The target, a histidine kinase from Bacillales or possibly one domain of it: MMTVKPILMGAENPEGLKLEDVLDQLCNEVAHKINKIINDPSPQAKLVVRNNQAIIEHLGAAAVLQKSSYVVLDAMKANEGPTGQPRIGNTNS

The starting antibody Fv: VH: EVQLVESGGGLVQPGKSLKLSCEASGFAFKYYSSHWVRQAPGRGLESVAYIDSQVDEIKYADAVKGRFTVSRDNAKNLLFLQMNILKSEDTAMYYCARGTIPSAYWGQGTMVTVSS VL: DIQMTQSPSSLPASLGDRVTINCQASQDIFNLLNWYQQKPGKAPKLLIYYFDKLADGVPSRFSGSGSGRDSSFTISSLESEDIGSYYCQQSLDDPFTFGPGTKLEIK

Computed backbone of the complex, before any changes:
Amino acid sequence: MMTVKPILMGAENPEGLKLEDVLDQLCNEVAHKINKIINDPSPQAKLVVRNNQAIIEHLGAAAVLQKSSYVVLDAMKANEGPTGQPRIGNTNS
Amino acid sequence: EVQLVESGGGLVQPGKSLKLSCEASGFAFKYYSSHWVRQAPGRGLESVAYIDSQVDEIKYADAVKGRFTVSRDNAKNLLFLQMNILKSEDTAMYYCARGTIPSAYWGQGTMVTVSS
Amino acid sequence: DIQMTQSPSSLPASLGDRVTINCQASQDIFNLLNWYQQKPGKAPKLLIYYFDKLADGVPSRFSGSGSGRDSSFTISSLESEDIGSYYCQQSLDDPFTFGPGTKLEIK
């Protein structure tokens, strides 16, 4: 069985990527895929364009959820004790 | 809450110009394609202009090509429609709408009346 | 551009009736067809997307179906608040285009 390396930053992968950066990069890469076929007049290409636009919209919605989590976690840092330890798990996940 | 609010409508004479605005809030505007859709009194819905979310792909209805310009400011969550050389047949309620799939959110519209 | 046709253009019906509206595109649009309700003086409201998916908050008496060029929209039991105009819309090709509309009236 092959070992699967984590992508996201966390305690076991401190050099991993932040979720918000991954989401932004995925949006950019999906947009590049759209650009490659945007001028193809075939109905199949147009369907793929619409699916990829929807994918970008879903990734954007996920990005909003990630930002919402950071707002909550940042508010909790203001209430942490002298040590600054997190009150709920890894605040960077 | 997701909101789209159009403004800038009014009464104008033929040949004049008007600029419509749509202010988006409650969602990440920059990830969504945007549309202007109009409806003449007593008539059906007609797509006017489309602007993509991530690439500079812009499309216009034939009736407005060369006269109307759609643009957006993602930093300010604004969508615009610059309408030049207005004609009586441009009289309509103008809506902004977000998203390609599904197109679930529409503003309440701004009325444009072009008459002598 | 993809042309959309829609029938009937006007539909008088009684409360409790099963109502069906039909729509046809000028070409295969896969499942990229939506249905909107518009009440007088109001913005269009999305009811159905992808032929047969119910939009959030839409009552289950509304349904859709379709394949290829063709779609049907159904209200299983007409209620008084269902009065208005109904439009199909293709979202495959820009500019997106709408059917000419069906005016649903209580008889």
């Amino acid at each position: 069985m092959m070992t699967v390396k984590p992508i996201l930053m966390g305690a076991e992968n401190p050099e991993g990527l932040k979720l918000e950066d991954v989401l932004d990069q995925l949006c950019n890469e999906v947009a590049h895929k759209i650009n490659k076929i945007i001028n193809d007049p075939s109905p199949q290409a147009k369907l793929v364009v619409r699916n990829n636009q929807a994918i970008i919209e879903h990734l954007g919605a996920a990005a909003v959820l990630q930002k919402s989590s950071y707002v909550v976690l940042d508010a909790m840092k203001a209430n942490e004790g002298p040590t600054g330890q997190p009150r709920i798990g890894n605040t960077n996940s | 809450e997701v909101q789209l609010v159009e403004s800038g409508g009014g009464l104008v004479q033929p040949g004049k110009s008007l600029k419509l605005s749509c202010e988006a809030s409650g969602f990440a505007f920059k990830y969504y394609s945007s549309h202007w859709v109009r409806q003449a009194p007593g008539r059906g819905l007609e797509s006017v202009a489309y602007i993509d979310s991530q690439v500079d792909e812009i499309k216009y209805a034939d009736a407005v090509k060369g006269r109307f310009t759609v643009s957006r400011d993602n930093a300010k969550n604004l969508l615009f429609l610059q309408m030049n050389i207005l004609k009586s047949e441009d009289t309509a309620m103008y809506y902004c709408a977000r998203g390609t799939i599904p197109s679930a959110y529409w503003g309440q519209g701004t009325m444009v009346t072009v008459s002598s | 551009d993809i042309q959309m046709t829609q029938s009937p253009s006007s539909l008088p019906a009684s409360l409790g009736d099963r109502v069906t509206i039909n729509c046809q595109a000028s070409q295969d649009i896969f499942n990229l067809l939506n249905w909107y309700q518009q009440k007088p003086g109001k913005a269009p409201k999305l009811l159905i997307y992808y032929f047969d998916k119910l939009a959030d908050g839409v009552p289950s008496r509304f349904s859709g179906s379709g394949s290829g060029r063709d779609s049907s929209f159904t209200i299983s039991s007409l209620e008084s608040e269902d009065i208005g105009s109904y439009y199909c819309q293709q979202s495959l090709d820009d500019p997106f285009t709408f059917g000419p509309g069906t005016k649903l009236e209580i008889k």

The site was mostly helical, running from target D24 to V64. The heavy chain lay across target Q53 and E57, while the light chain covered a nonpolar patch at target P43 and L47 and the positive charges of K46 and R50. Numbering is sequential along each chain. Every structure and binding outcome here came from prediction, and nothing was measured.

## Design 1

Heavy-chain G99V with light-chain F30Y was predicted to destabilize the complex relative to the start, our first incumbent. The glycine had grazed target E57, and the phenylalanine had rested on target P43 and L47. No reliable pose emerged, leaving the cause unclear.

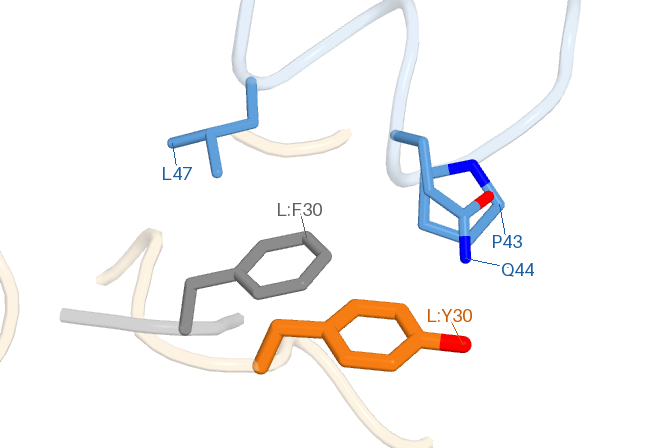
Light-chain F30Y is shown with the old side chain gray, the new one orange, and target P43, Q44 and L47 blue. Throughout, dashed lines are the polar contacts of just the one model drawn; the text goes by what most predictions agree on, which may be fewer bonds.

## Design 2

Light-chain Y50G and D93L were predicted to destabilize the complex greatly. The tyrosine had made no consistent contact, but the aspartate had formed a salt bridge with target K46. Leucine cannot pair with that charge, a plausible cost, although the variant could not be placed confidently.

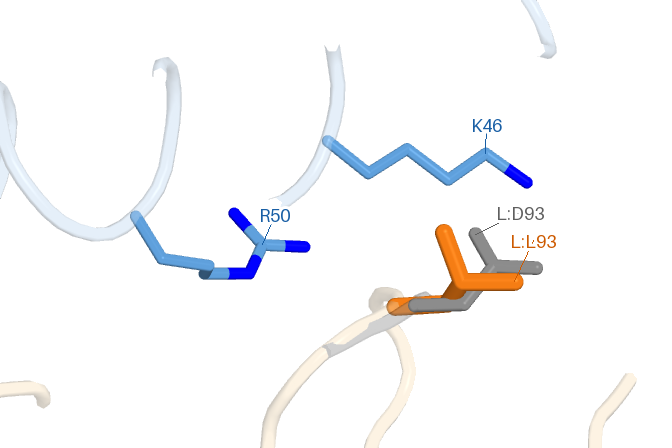
Light-chain D93L is laid onto the earlier pose beside target K46 and R50.

## Design 3

Heavy-chain S33N and Y50N were predicted to stabilize the complex, making this the incumbent. Where serine had only brushed target Q53 and E57, heavy-chain N33 made a backbone hydrogen bond to E57. Removing the tyrosine cost a hydrogen bond to target Q53, which was apparently dispensable in this pairing.

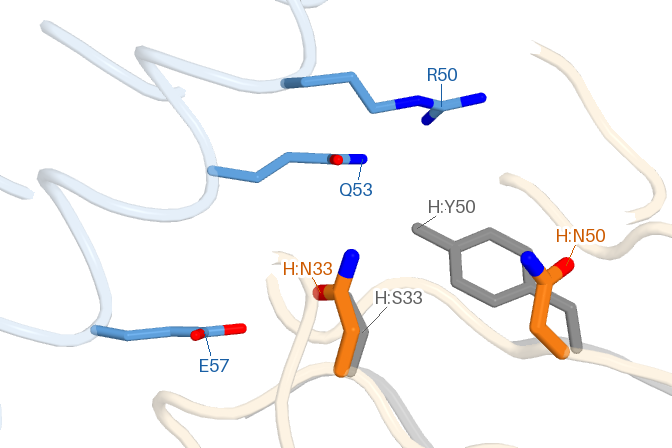
Heavy-chain S33N and Y50N appear with target R50, Q53 and E57.

## Design 4

Heavy-chain T100I with light-chain L92M brought a predicted destabilization. Isoleucine kept the backbone hydrogen bond to target E57 and added packing, but lacked threonine's hydroxyl for a second bond. Methionine traded target L47 for P43, and heavy-chain I101 left target R50. Either swap could have been responsible.

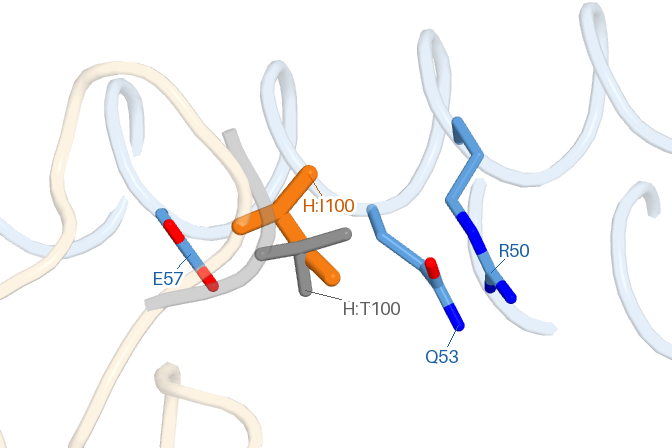
Heavy-chain T100I appears with target R50, Q53 and E57.

## Design 5

Swapping in heavy-chain Y32T and light-chain F30L was predicted to destabilize the complex. Threonine still touched target E57, and leucine kept target P43 and L47 but missed Q44. Heavy-chain N33 also lost its backbone bond, suggesting that the smaller side chains let the interface shift.

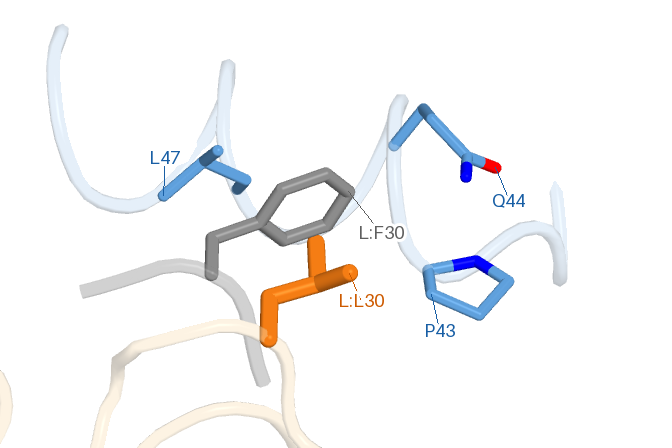
Light-chain F30L appears beside target P43, Q44 and L47.

## Design 6

For heavy-chain Y31Q with light-chain L32E, the prediction was a large destabilization. The tyrosine had covered target C27 and G60, and the leucine target L47 and R50. Polar replacements may have spoiled both packing sites, though there was no trustworthy pose to check.

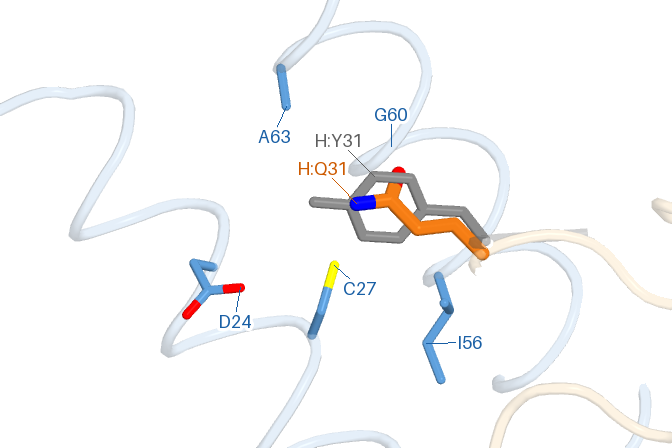
Heavy-chain Y31Q is laid onto the earlier pose near target D24, C27, I56 and G60.

## Design 7

Heavy-chain D52I and V55I were predicted to stabilize the complex and were carried forward. Position 52 exchanged a hydrogen bond to target Q53 for packing, while position 55 moved from target I34 and N35 to A31. Heavy-chain N33 now hydrogen-bonded to Q53, and target D24 gained a salt bridge from heavy-chain K30 and a hydrogen bond from heavy-chain Y31. These additions may have outweighed packing lost at target I38 and R50.

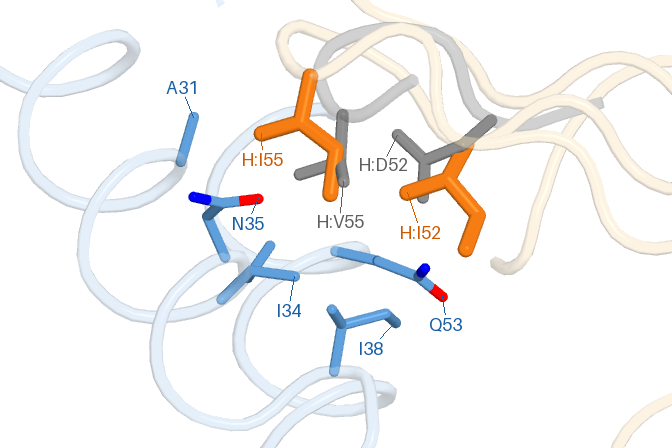
Heavy-chain D52I and V55I appear with target A31, I34, N35 and Q53.

## Design 8

Heavy-chain Q54M and E57Y gave a predicted stabilization and a new incumbent. Glutamine had leaned on target I56, whereas methionine reached target C27 and N28. Tyrosine settled against target I38, which glutamate had scarcely reached, while heavy-chain K59 lost that contact. Less polar side chains seemed to suit this partly hydrophobic surface.

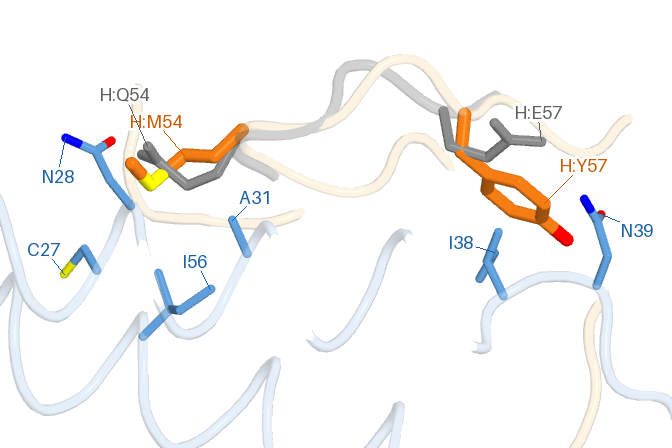
Heavy-chain Q54M and E57Y appear with target C27, N28, I38 and I56.

## Design 9

Heavy-chain T100A with light-chain F96Y left predicted stability about unchanged, so the incumbent stayed. Alanine preserved the packing on target Q53 and the backbone bond to target E57, neither of which required a hydroxyl. Tyrosine added a hydrogen bond to the ring's existing contact with target R50, without evident net benefit.

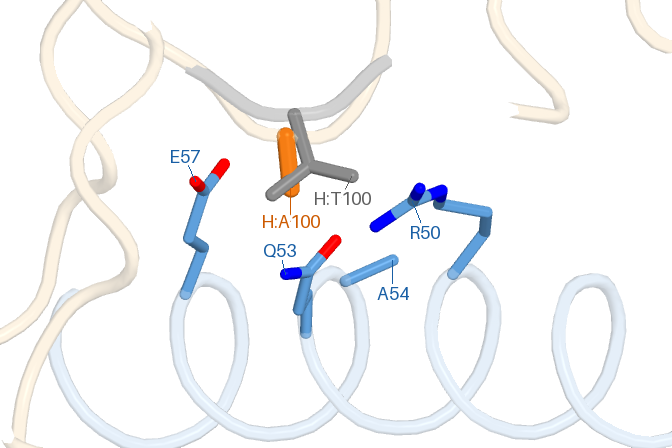
Heavy-chain T100A appears with target R50, Q53, A54 and E57.

## Design 10

Together, heavy-chain G99S and light-chain D93L were predicted to destabilize the complex. Leucine still lay against target K46, but the salt bridge was gone. Serine lost glycine's faint touch on target E57, and neighboring heavy-chain T100 lost its backbone bond there. Extra packing elsewhere apparently could not replace these polar links.

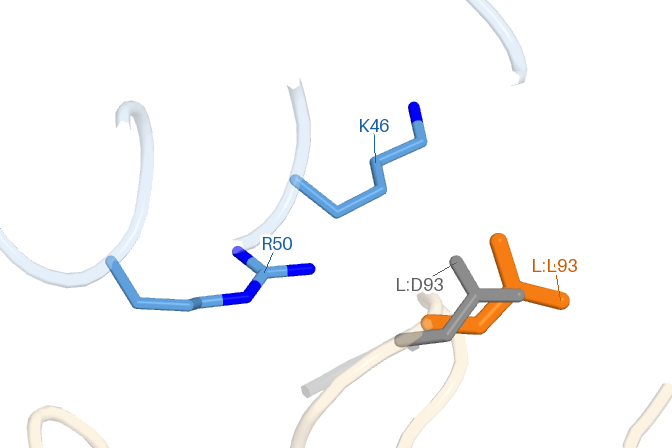
Light-chain D93L appears beside target K46 and R50.

## Design 11

Heavy-chain Y32F and light-chain L92F were predicted to be roughly neutral and were not kept. The ring at heavy-chain 32 met target E57 with or without its hydroxyl. Light-chain F92 retained leucine's contacts with target K46, L47 and R50 and added P43, suggesting room for bulk but little reward.

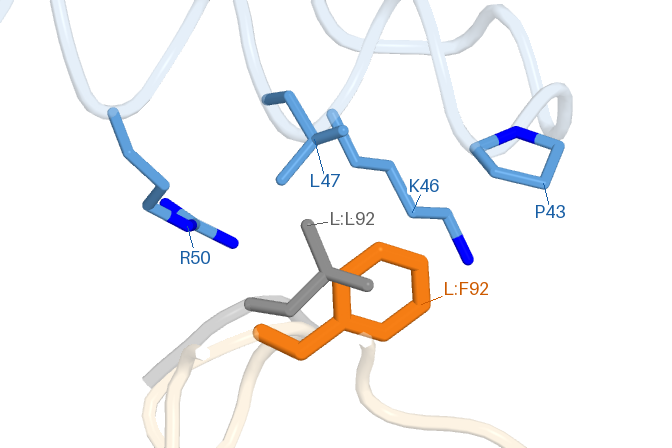
Light-chain L92F appears with target P43, K46, L47 and R50.

## Design 12

With heavy-chain I52L and light-chain F30W, predicted stability held level, and the incumbent remained. Position 52 switched from target Q53 to I38. Tryptophan kept target L47, added Q44, and hydrogen-bonded to the backbone of P43 instead of packing there. A larger ring seemed tolerable.

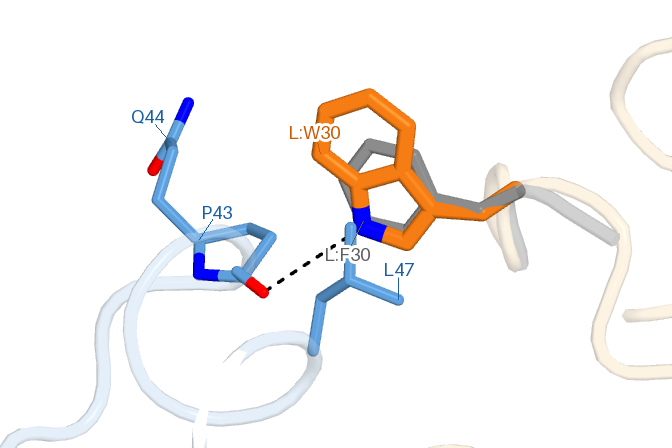
Light-chain F30W appears beside target P43, Q44 and L47.

## Design 13

Combining light-chain L92F and F96Y was predicted neither to stabilize nor to destabilize the complex, and neither swap was retained. Position 92 traded target L47 for P43 while keeping its backbone bond to target R50. Tyrosine simply lay against R50 as phenylalanine had, so its earlier hydrogen bond looked unreliable.

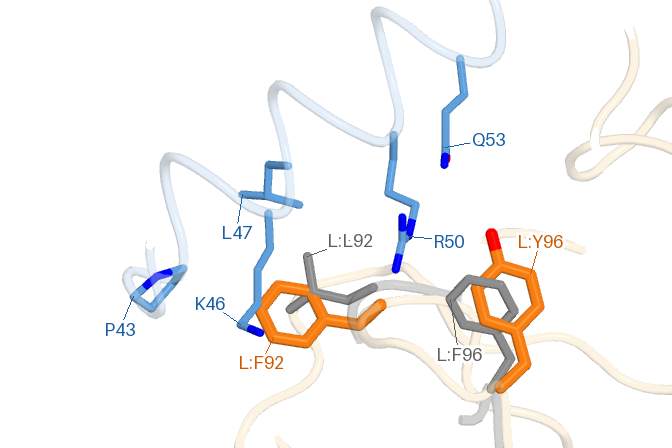
Light-chain L92F and F96Y appear with target P43, K46, L47 and R50.

## Design 14

Heavy-chain N33G with light-chain L92I made little difference to predicted stability, leaving the incumbent in place. Isoleucine reproduced leucine's contacts. Glycine gave up packing on target Q53 and the backbone bond to target E57, while heavy-chain I52 picked up target I38. The contacts did not clearly explain why those losses were tolerated.

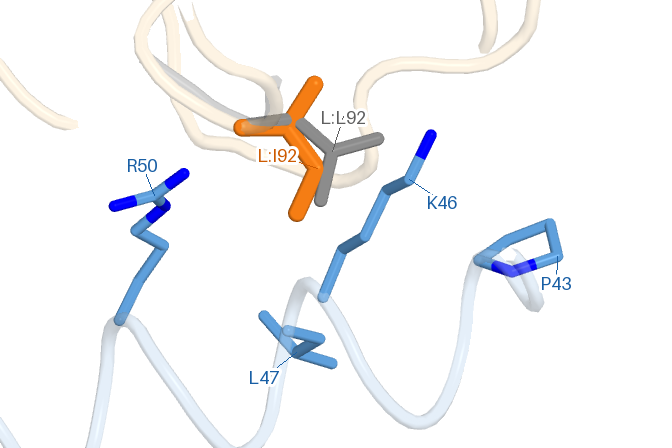
Light-chain L92I appears with target P43, K46, L47 and R50.

## Design 15

Heavy-chain Y31E and light-chain F30S were predicted to destabilize the complex severely. Glutamate kept neither tyrosine's hydrogen bond to target D24 nor its packing on target C27, I56 and G60, and D24 may have repelled it. Serine only skimmed target L47, where phenylalanine had covered P43 and L47. Losing an aromatic contact from each chain probably loosened the whole interface.

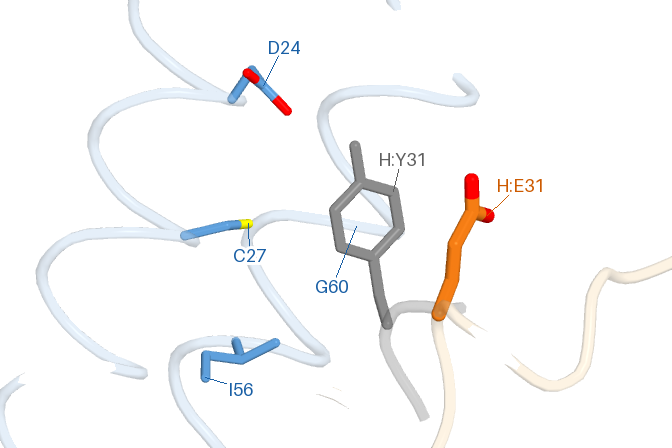
Heavy-chain Y31E appears with target D24, C27, I56 and G60.

## What the target favored

The best overall was design 8: VH: EVQLVESGGGLVQPGKSLKLSCEASGFAFKYYNSHWVRQAPGRGLESVANIISMIDYIKYADAVKGRFTVSRDNAKNLLFLQMNILKSEDTAMYYCARGTIPSAYWGQGTMVTVSS VL: DIQMTQSPSSLPASLGDRVTINCQASQDIFNLLNWYQQKPGKAPKLLIYYFDKLADGVPSRFSGSGSGRDSSFTISSLESEDIGSYYCQQSLDDPFTFGPGTKLEIK

It carried heavy-chain S33N, Y50N, D52I, Q54M, V55I and E57Y, with the light chain unchanged. Its complex was predicted to be far more stable than the starting one, with moderate confidence in the interface.

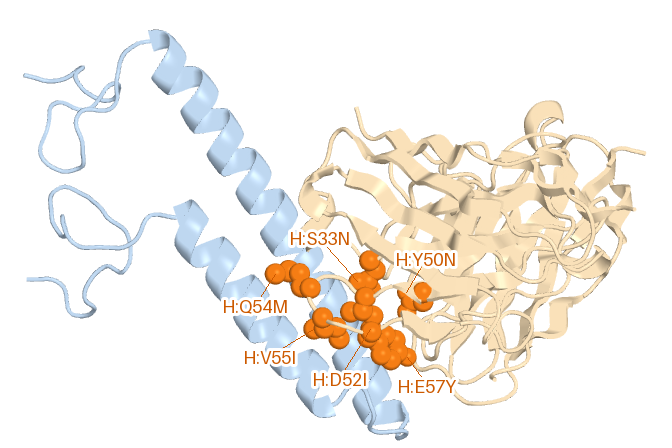
The final complex is shown with the target pale blue, the binder pale orange, and changed side chains as orange spheres.

Because swaps came in pairs, lessons about single positions remain inferences. The predictions favored aromatic rings at heavy-chain 31, beside target D24 and C27, and at light-chain 30, over target P43 and L47, where phenylalanine or tryptophan served but the design containing tyrosine fell behind. They favored hydrophobic side chains at heavy-chain 52, 54 and 55, and tyrosine at heavy-chain 57 against target I38.

The best model paired light-chain D93 and D94 with target K46 and R50, with light-chain L32 packed alongside. Light-chain 92 accepted leucine, isoleucine or phenylalanine, and light-chain 96 and heavy-chain 32 took either phenylalanine or tyrosine. Near target E57, the predictions favored keeping heavy-chain G99 and a small residue at heavy-chain 100. They argued against removing the charge at light-chain 93 and against replacing the aromatic and leucine packing residues with smaller polar or acidic ones.